The target is peptidyl-tRNA hydrolase, with the sequence: MEENIKQVIIIRKDLKMPKGKMVAQGSHASLGAILETMRRKELNKNSYELILDIEKHSDLDVWINGIFKKVCLYVNSESELTNIYNKAMEMKLPAYMTVDLGLTVFNGVKQKTAVAIGPAKGDKIDEITGNLKLL

The starting binder is a nanobody, numbered sequentially along its chain: QVQLQESGGGLVQAGGSLRLSCAASGSSFVLNSMGWYRQAPGKQRELVAHSQNFGVPAYADSVKGRFTISRDNAKNTVYLQMNSLKPEDTAVYYCNAVQYLGSGGPDNYWGQGTQVTVSS

Computed backbone of the complex, before any changes:
Amino acid sequence: MEENIKQVIIIRKDLKMPKGKMVAQGSHASLGAILETMRRKELNKNSYELILDIEKHSDLDVWINGIFKKVCLYVNSESELTNIYNKAMEMKLPAYMTVDLGLTVFNGVKQKTAVAIGPAKGDKIDEITGNLKLL
Amino acid sequence: QVQLQESGGGLVQAGGSLRLSCAASGSSFVLNSMGWYRQAPGKQRELVAHSQNFGVPAYADSVKGRFTISRDNAKNTVYLQMNSLKPEDTAVYYCNAVQYLGSGGPDNYWGQGTQVTVSS
Repeated sequence: MEENIKQVIIIRKDLKMPKGKMVAQGSHASLGAILETMRRKELNKNSYELILDIEKHSDLDVWINGIFKKVCLYVNSESELTNIYNKAMEMKLPAYMTVDLGLTVFNGVKQKTAVAIGPAKGDKIDEITGNLKLL
Repeated sequence: QVQLQESGGGLVQAGGSLRLSCAASGSSFVLNSMGWYRQAPGKQRELVAHSQNFGVPAYADSVKGRFTISRDNAKNTVYLQMNSLKPEDTAVYYCNAVQYLGSGGPDNYWGQGTQVTVSS
């Protein structure tokens, strides 16, 4: 079976971030989508463990042992971005929303800048993002 | 299995403050995210504040600068400090938590809600 396992990164184009900032925000979302699926266990007041349980042949297993396929798309509002995140969570897909502190380009105003969805089967992600344009 | 218990709601005059708490039980791991939603009569439930394990919390525009979410990971407890309350903040406030338990995707848990009423 041809499974297109991918992670999709959705960027707020309306924020008009410089290219370097967009890369940073997208990277944060991509990493966050993995880190947030890990189990967290406090060891003591100074340390904790993160544990990633990977089921063989799962979407995550296939993705991390492949080419790390990513697709970058965009939206033009905070509400569109939030709706996409909420739909991903409703469909039980891994997802992460990046909030930037705004210290460099947003005059200290916190902004929701990016969402990553997956890794997961592409046709499942497309149910949410199939109408979005490539960045 | 995960159960959420909200507390701290009540009646307060406009301009006042309240602090909501939500304690989670039934998990030996830190919950992946915790947050607060609210629902006023005749309206859809809306996100108020959301705290993931990592990164910066997200807030609804209507509460930015007035509400602050925080977590105590050791107790799996989330707090919402609500300052400068307005009558339009009147709603039932629901705690939400998310837990990943392997490759099956996230499970969502909800509390029963706590009423916040802001009088003018």

All structures and binding outcomes described here are computed, and no measurement of affinity supports them.

For binding to the target, N53L+Y100F is predicted to be beneficial, and this variant becomes the template. In CDR2, Leu53 keeps the backbone hydrogen bond that Asn53 makes to target Glu36 and adds packing against target Arg40, whose long aliphatic stem can suit a nonpolar neighbour. In CDR3, Phe100 lies against target Glu36, Thr37 and Pro94 just as the tyrosine does, suggesting that the hydroxyl is dispensable. Either mutation could account for the gain.

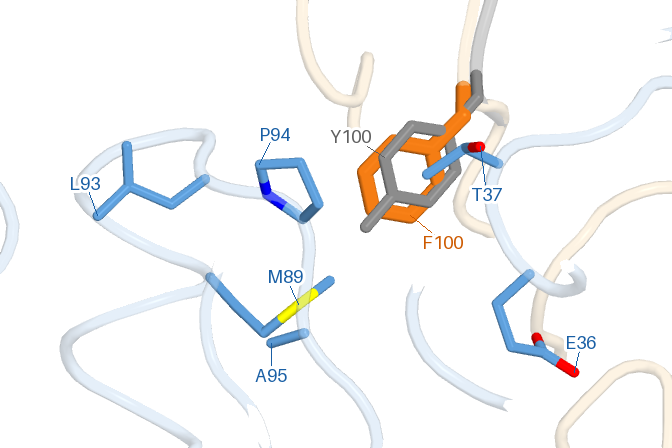
Y100F is shown near target Glu36, Thr37 and Pro94, with the old side chain in gray, the new one in orange and target residues in blue. Only one of the repeated predictions is pictured each time, with dashes for its possible hydrogen bonds; the discussion ignores those that don't recur across predictions.

If F29Y+F100L were made, binding would probably be compromised, so the template is kept. Its Phe29, in CDR1, rests along target Arg39, Arg40 and Lys41. The variant adds a hydroxyl to this ring and removes the ring at position 100. No reliable complex emerges, leaving it unclear which change is poorly tolerated.

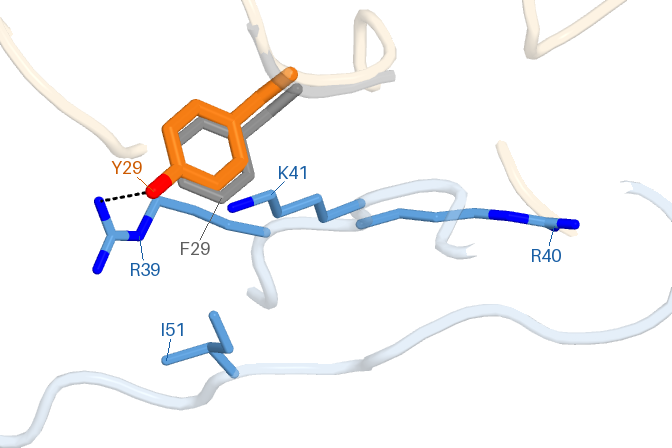
F29Y is shown with target Arg39, Arg40, Lys41 and Ile51.

With F54G+V56Y, predicted affinity falls far below that of the template. In CDR2, Phe54 normally sits among target Leu35, Tyr48 and Leu50, while Val56 contacts target Val99, Leu101 and Lys110. Glycine would vacate a hydrophobic site and make the loop more flexible, and tyrosine would demand more room than valine. Both are plausible costs, although the variant's placement is too uncertain to confirm either.

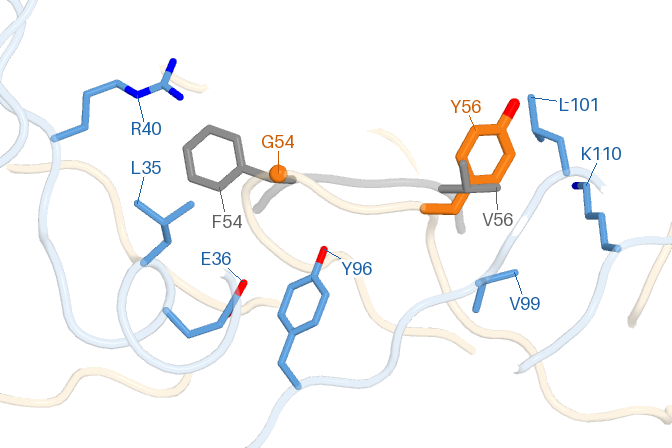
F54G+V56Y is shown with target residues including Leu35, Tyr96, Val99 and Lys110.

The modelled grip of the F29L+F54P variant loosens greatly, again without a dependable binding geometry. Both mutations remove an aromatic ring from the interface. The backbone of binder Phe54 also hydrogen-bonds to target Glu36 and Tyr96, and proline, which lacks an amide hydrogen and restricts the chain, may disrupt that arrangement. The template stays as it is.

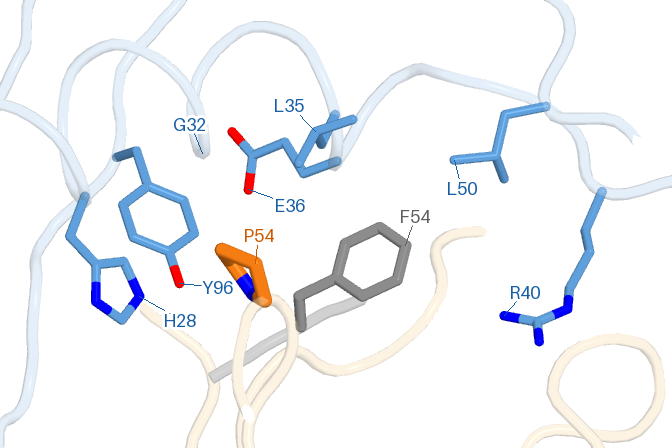
F54P is shown with target residues including Leu35, Glu36, Leu50 and Tyr96.

Variant P106E is predicted to preserve affinity and is not carried forward. Pro106 in CDR3 lies against target Lys92 and hydrogen-bonds to it through the backbone. Glutamate retains the packing but loses the bond, and forms no salt bridge despite the opposite charge. Elsewhere, gains and losses may cancel: binder Gln52, for example, gains a hydrogen bond to target Tyr85 while losing its packing against target Tyr96.

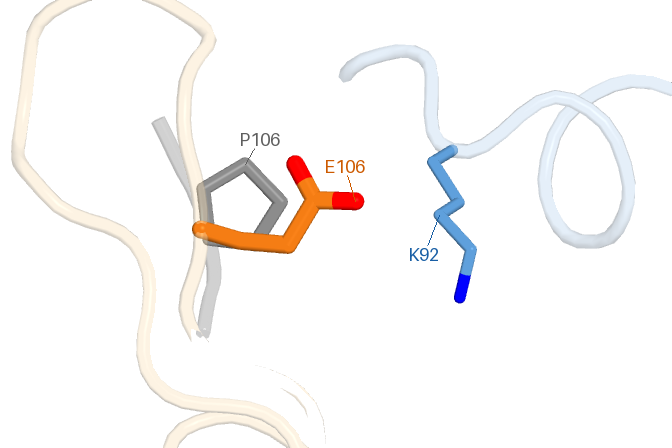
P106E is shown beside target Lys92, with the old binder superimposed on the new pose.

The single mutation V30D is predicted to be highly detrimental and is discarded. Val30 in CDR1 pairs its backbone with that of target Arg40, and its side chain contacts both Arg40 and target Glu42. The variant cannot be placed with confidence. Aspartate plausibly suffers from repulsion by Glu42, and it is also less suited than valine to an extended, strand-like pairing.

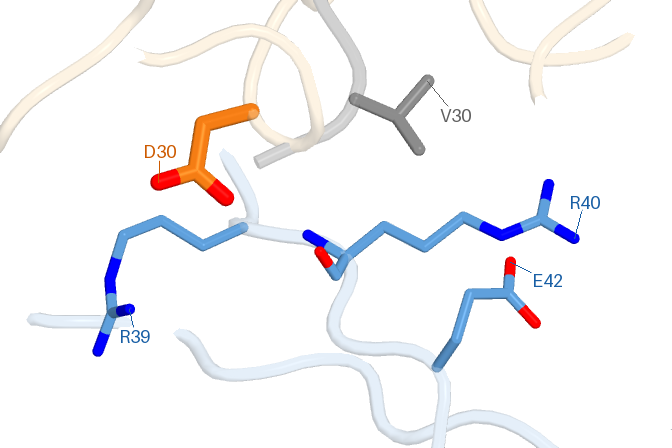
V30D is shown with target Arg39, Arg40 and Glu42.

Introducing V56E+L101N would probably improve binding, and this variant is the new template. Binder Glu56 keeps the valine's contact with target Val99 but gives up packing against target Leu101 and Lys110. In CDR3, the binder's own Leu101 has no consistent partner, and its replacement only grazes target Asp53. Nearby, binder Gln52 exchanges its contacts with target Tyr96 and Met97 for a hydrogen bond to target Tyr85. These shifts do not clearly explain the gain or assign it to either mutation.

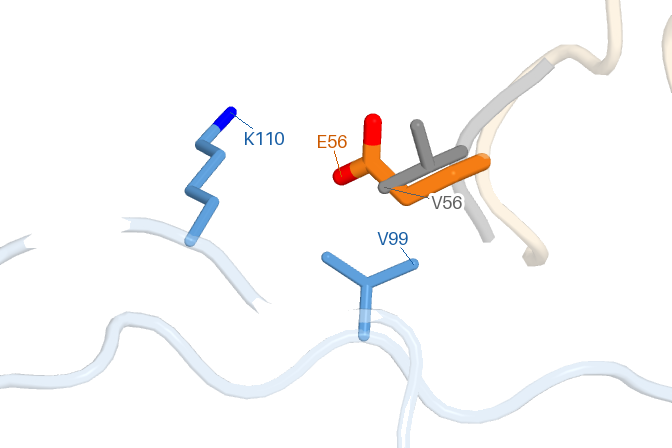
V56E is shown with target Val99 and Lys110, with the old binder superimposed on the new pose.

With G55S, computed affinity rises far above that of the template, and the mutation is adopted. Gly55 in CDR2 offers only a backbone hydrogen bond to target Glu36. Serine keeps it, packs against target Tyr96, and hydrogen-bonds to target Tyr85 and the backbone of target Met97. A small hydroxyl-bearing side chain thus appears to satisfy polar groups that glycine cannot reach.

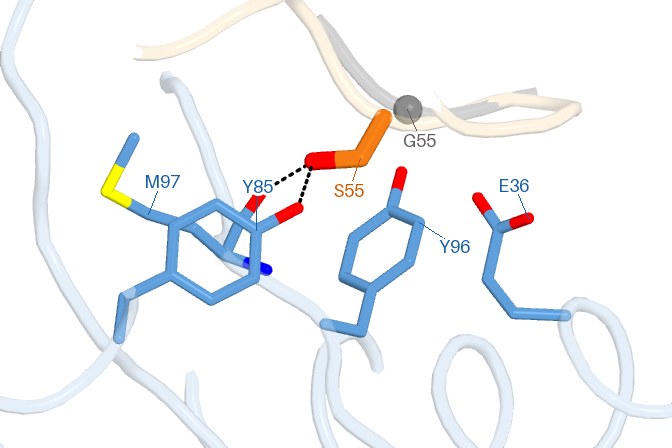
G55S is shown with target Glu36, Tyr85, Tyr96 and Met97.

The N32D variant is expected to hold the target far more loosely, and it is set aside. Asn32 in CDR1 hydrogen-bonds to the backbone of target Glu36 and Met38. Aspartate has nearly the same shape, but cannot ordinarily donate hydrogen bonds to backbone carbonyls and brings a negative charge close to Glu36. This is the likely problem, though the variant yields no trustworthy pose.

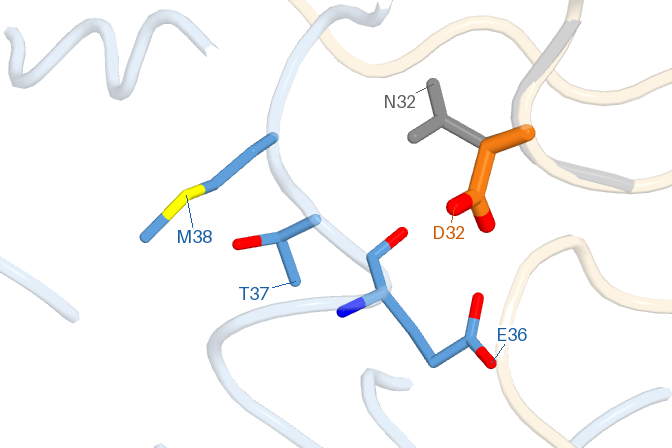
N32D is shown with target Glu36, Thr37 and Met38, with the variant superimposed on the earlier design's pose.

Variant H50V is predicted to enhance affinity and becomes the template. His50, at the base of CDR2, lies against target Tyr85 and Met89 and hydrogen-bonds to target Asn86, whereas valine merely brushes Met89. Binder Glu56 gains a backbone hydrogen bond to Tyr85 but loses a salt bridge to target Lys110 that the preceding template has. The smaller residue may let the loop settle more comfortably, although the contacts alone would not suggest an improvement.

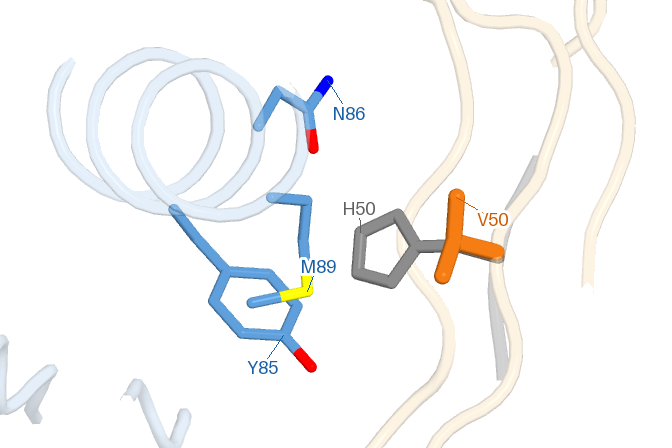
H50V is shown with target Tyr85, Asn86 and Met89.

The double reversion S55G+F100Y is predicted to be strongly detrimental and is not retained. Glycine loses the serine's hydrogen bonds to target Glu36, Tyr85 and Met97, keeping only a faint contact with target Tyr96. Tyr100 still rests on target Thr37 and Pro94, and also reaches Glu36. The whole binder shifts, breaking the bond between its framework Tyr37 and target Lys92. Given the earlier effect of G55S alone, losing the serine probably contributes, but a cost from the tyrosine cannot be excluded.

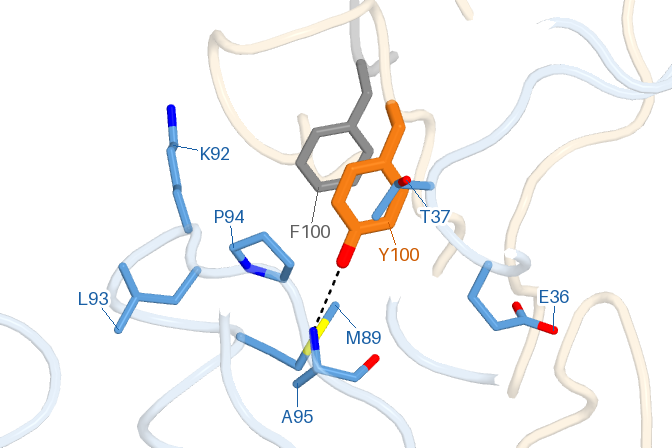
F100Y is shown with target residues including Glu36, Thr37, Lys92 and Pro94.

If Q52W+S55Y were made, binding would probably be severely compromised, so the template is unchanged. Binder Gln52 packs against target Glu36 and Met89 and hydrogen-bonds to target Tyr85 and the backbone of target Ala95. Tryptophan preserves only the Met89 contact. Tyr55 packs against target Tyr96 and Met97 but lacks the serine's bonds to Tyr85 and Met97. Together, the bulky rings appear to be poor substitutes for a closely fitted polar network.

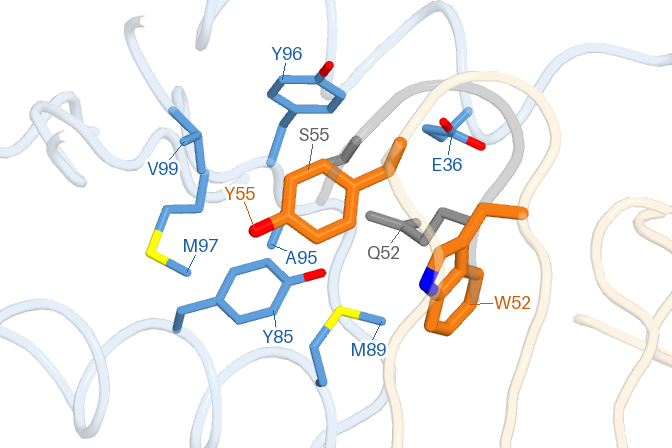
Q52W+S55Y is shown with target residues including Glu36, Tyr85, Met89 and Met97.

With F100H, predicted affinity drops sharply relative to the template, and phenylalanine is kept. Histidine still contacts target Thr37 but no longer packs against target Pro94. Proline rings are good partners for aromatic faces, and the smaller, more polar imidazole seems unable to cover this surface. Because this mutation stands alone, it directly supports the predicted importance of position 100.

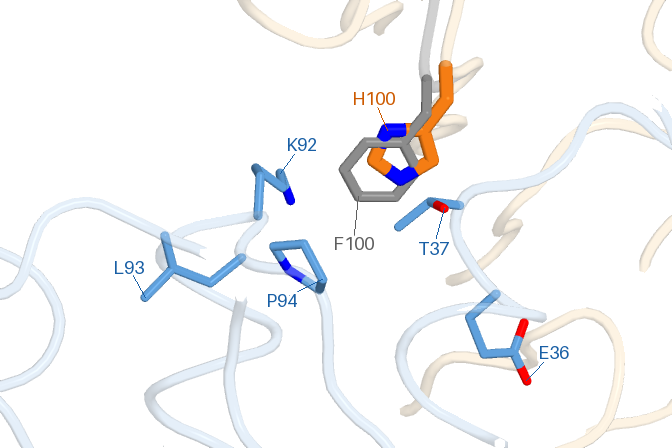
F100H is shown with target residues including Thr37, Leu93 and Pro94.

The computed grip of the F54V+G102V variant loosens markedly, and neither mutation is kept. Val54 still touches target Leu35 and Glu36 and picks up target Tyr96, but falls short of target Tyr48 and Leu50. In CDR3, Val102 preserves the glycine's backbone pairing with target Glu55 and adds contact with target Asp53. An underfilled site at position 54 is the more evident explanation, though valine could also strain the loop at position 102.

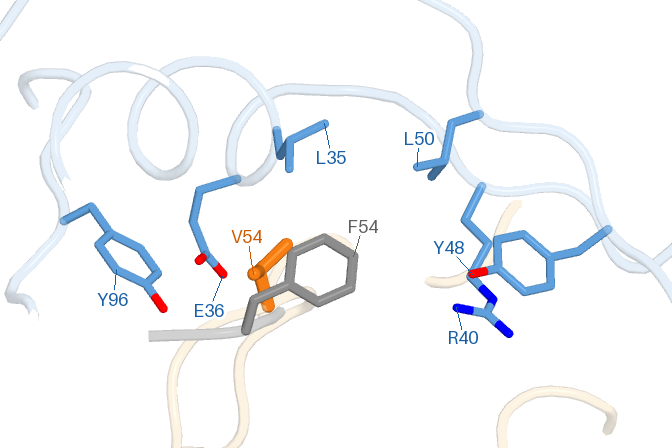
F54V is shown with target residues including Leu35, Tyr48, Leu50 and Tyr96.

Variant F29W+S103R is predicted to leave affinity about the same and does not replace the template. Trp29 lies along target Arg39 and Arg40 but loses the phenylalanine's contact with target Lys41. In CDR3, Ser103 only skims target Glu55 and Ser58, while arginine packs against Glu55 without forming a salt bridge. Both positions may tolerate larger residues, or a gain at one may offset a loss at the other.

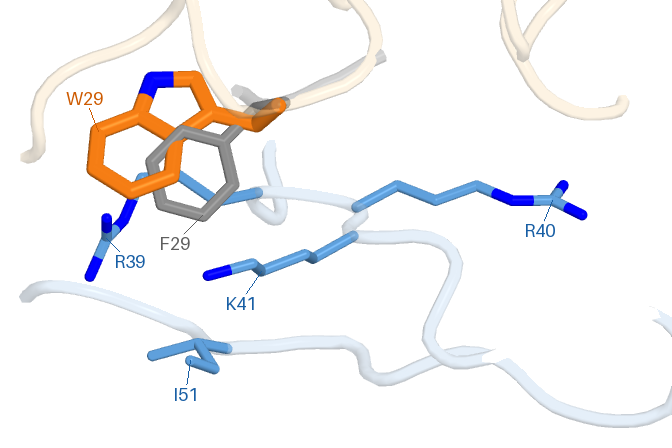
F29W is shown with target Arg39, Arg40, Lys41 and Ile51.

For binding to the target, A58L is predicted to be very detrimental, and it is not adopted. Alanine and leucine at this CDR2 position both contact target Tyr85. With leucine, however, binder Ser55 loses its hydrogen bonds to Tyr85 and the target Met97 backbone, bonding instead to target Glu36. The extra bulk probably disturbs the fit around Tyr85, and a restored salt bridge between binder Glu56 and target Lys110 does not compensate.

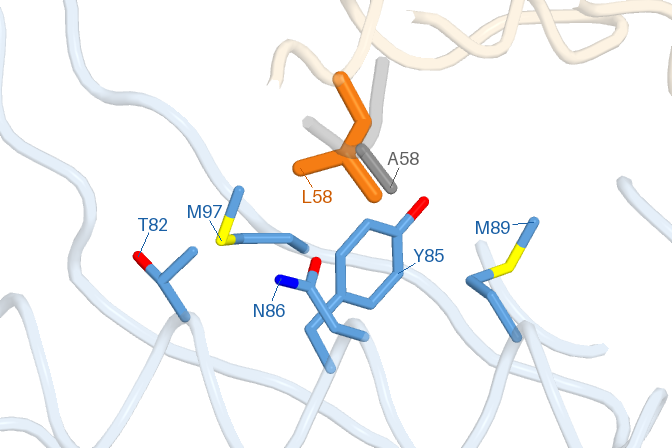
A58L is shown with target residues including Tyr85, Asn86, Met89 and Met97.

The best design overall carries H50V+N53L+G55S+V56E+Y100F+L101N. Its interface is modelled with confidence, and it is predicted to bind far better than the starting nanobody. Its sequence is: QVQLQESGGGLVQAGGSLRLSCAASGSSFVLNSMGWYRQAPGKQRELVAVSQLFSEPAYADSVKGRFTISRDNAKNTVYLQMNSLKPEDTAVYYCNAVQFNGSGGPDNYWGQGTQVTVSS

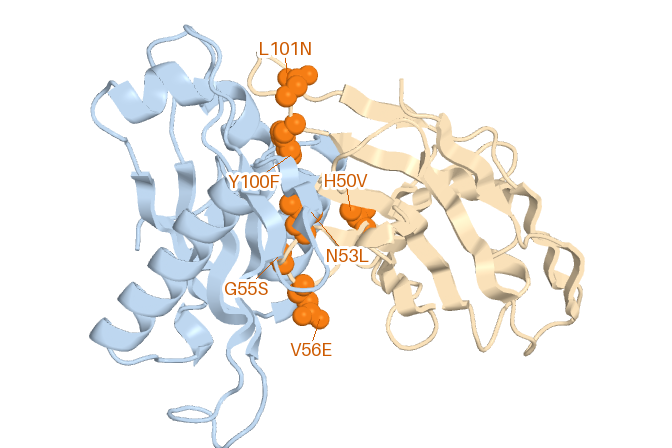
The whole final complex is shown with the target in pale blue, the binder in pale orange and the side chains that differ from the start as orange spheres.

The predictions favor a binder whose CDR2 combines hydrophobic packing with compact polar contacts. Ser55 has the clearest support, linking target Tyr85 to the Met97 backbone, with binder Gln52 bonding alongside it. Small residues are preferred nearby, namely valine over histidine at binder position 50 and alanine over leucine at 58. Binder Phe54 fills the site formed by target Leu35, Tyr48 and Leu50, and every variant replacing it fares much worse, although each carries a second mutation.

In CDR1, the predictions favor Val30 against target Arg40 and Glu42, the neutral amide of Asn32 against the target backbone, and probably a large aromatic residue at position 29. In CDR3, they favor phenylalanine at position 100, covering target Thr37 and Pro94. Binder Leu53, Glu56 and Asn101 belong to improved variants, but their separate contributions are unknown.

The changes to avoid, on this computed evidence, are aspartate at binder position 30 or 32, histidine at 100, a smaller residue at 54, and added bulk around target Tyr85. Placing an opposite charge beside target Lys92 or Glu55 brings no evident benefit in the variants tried.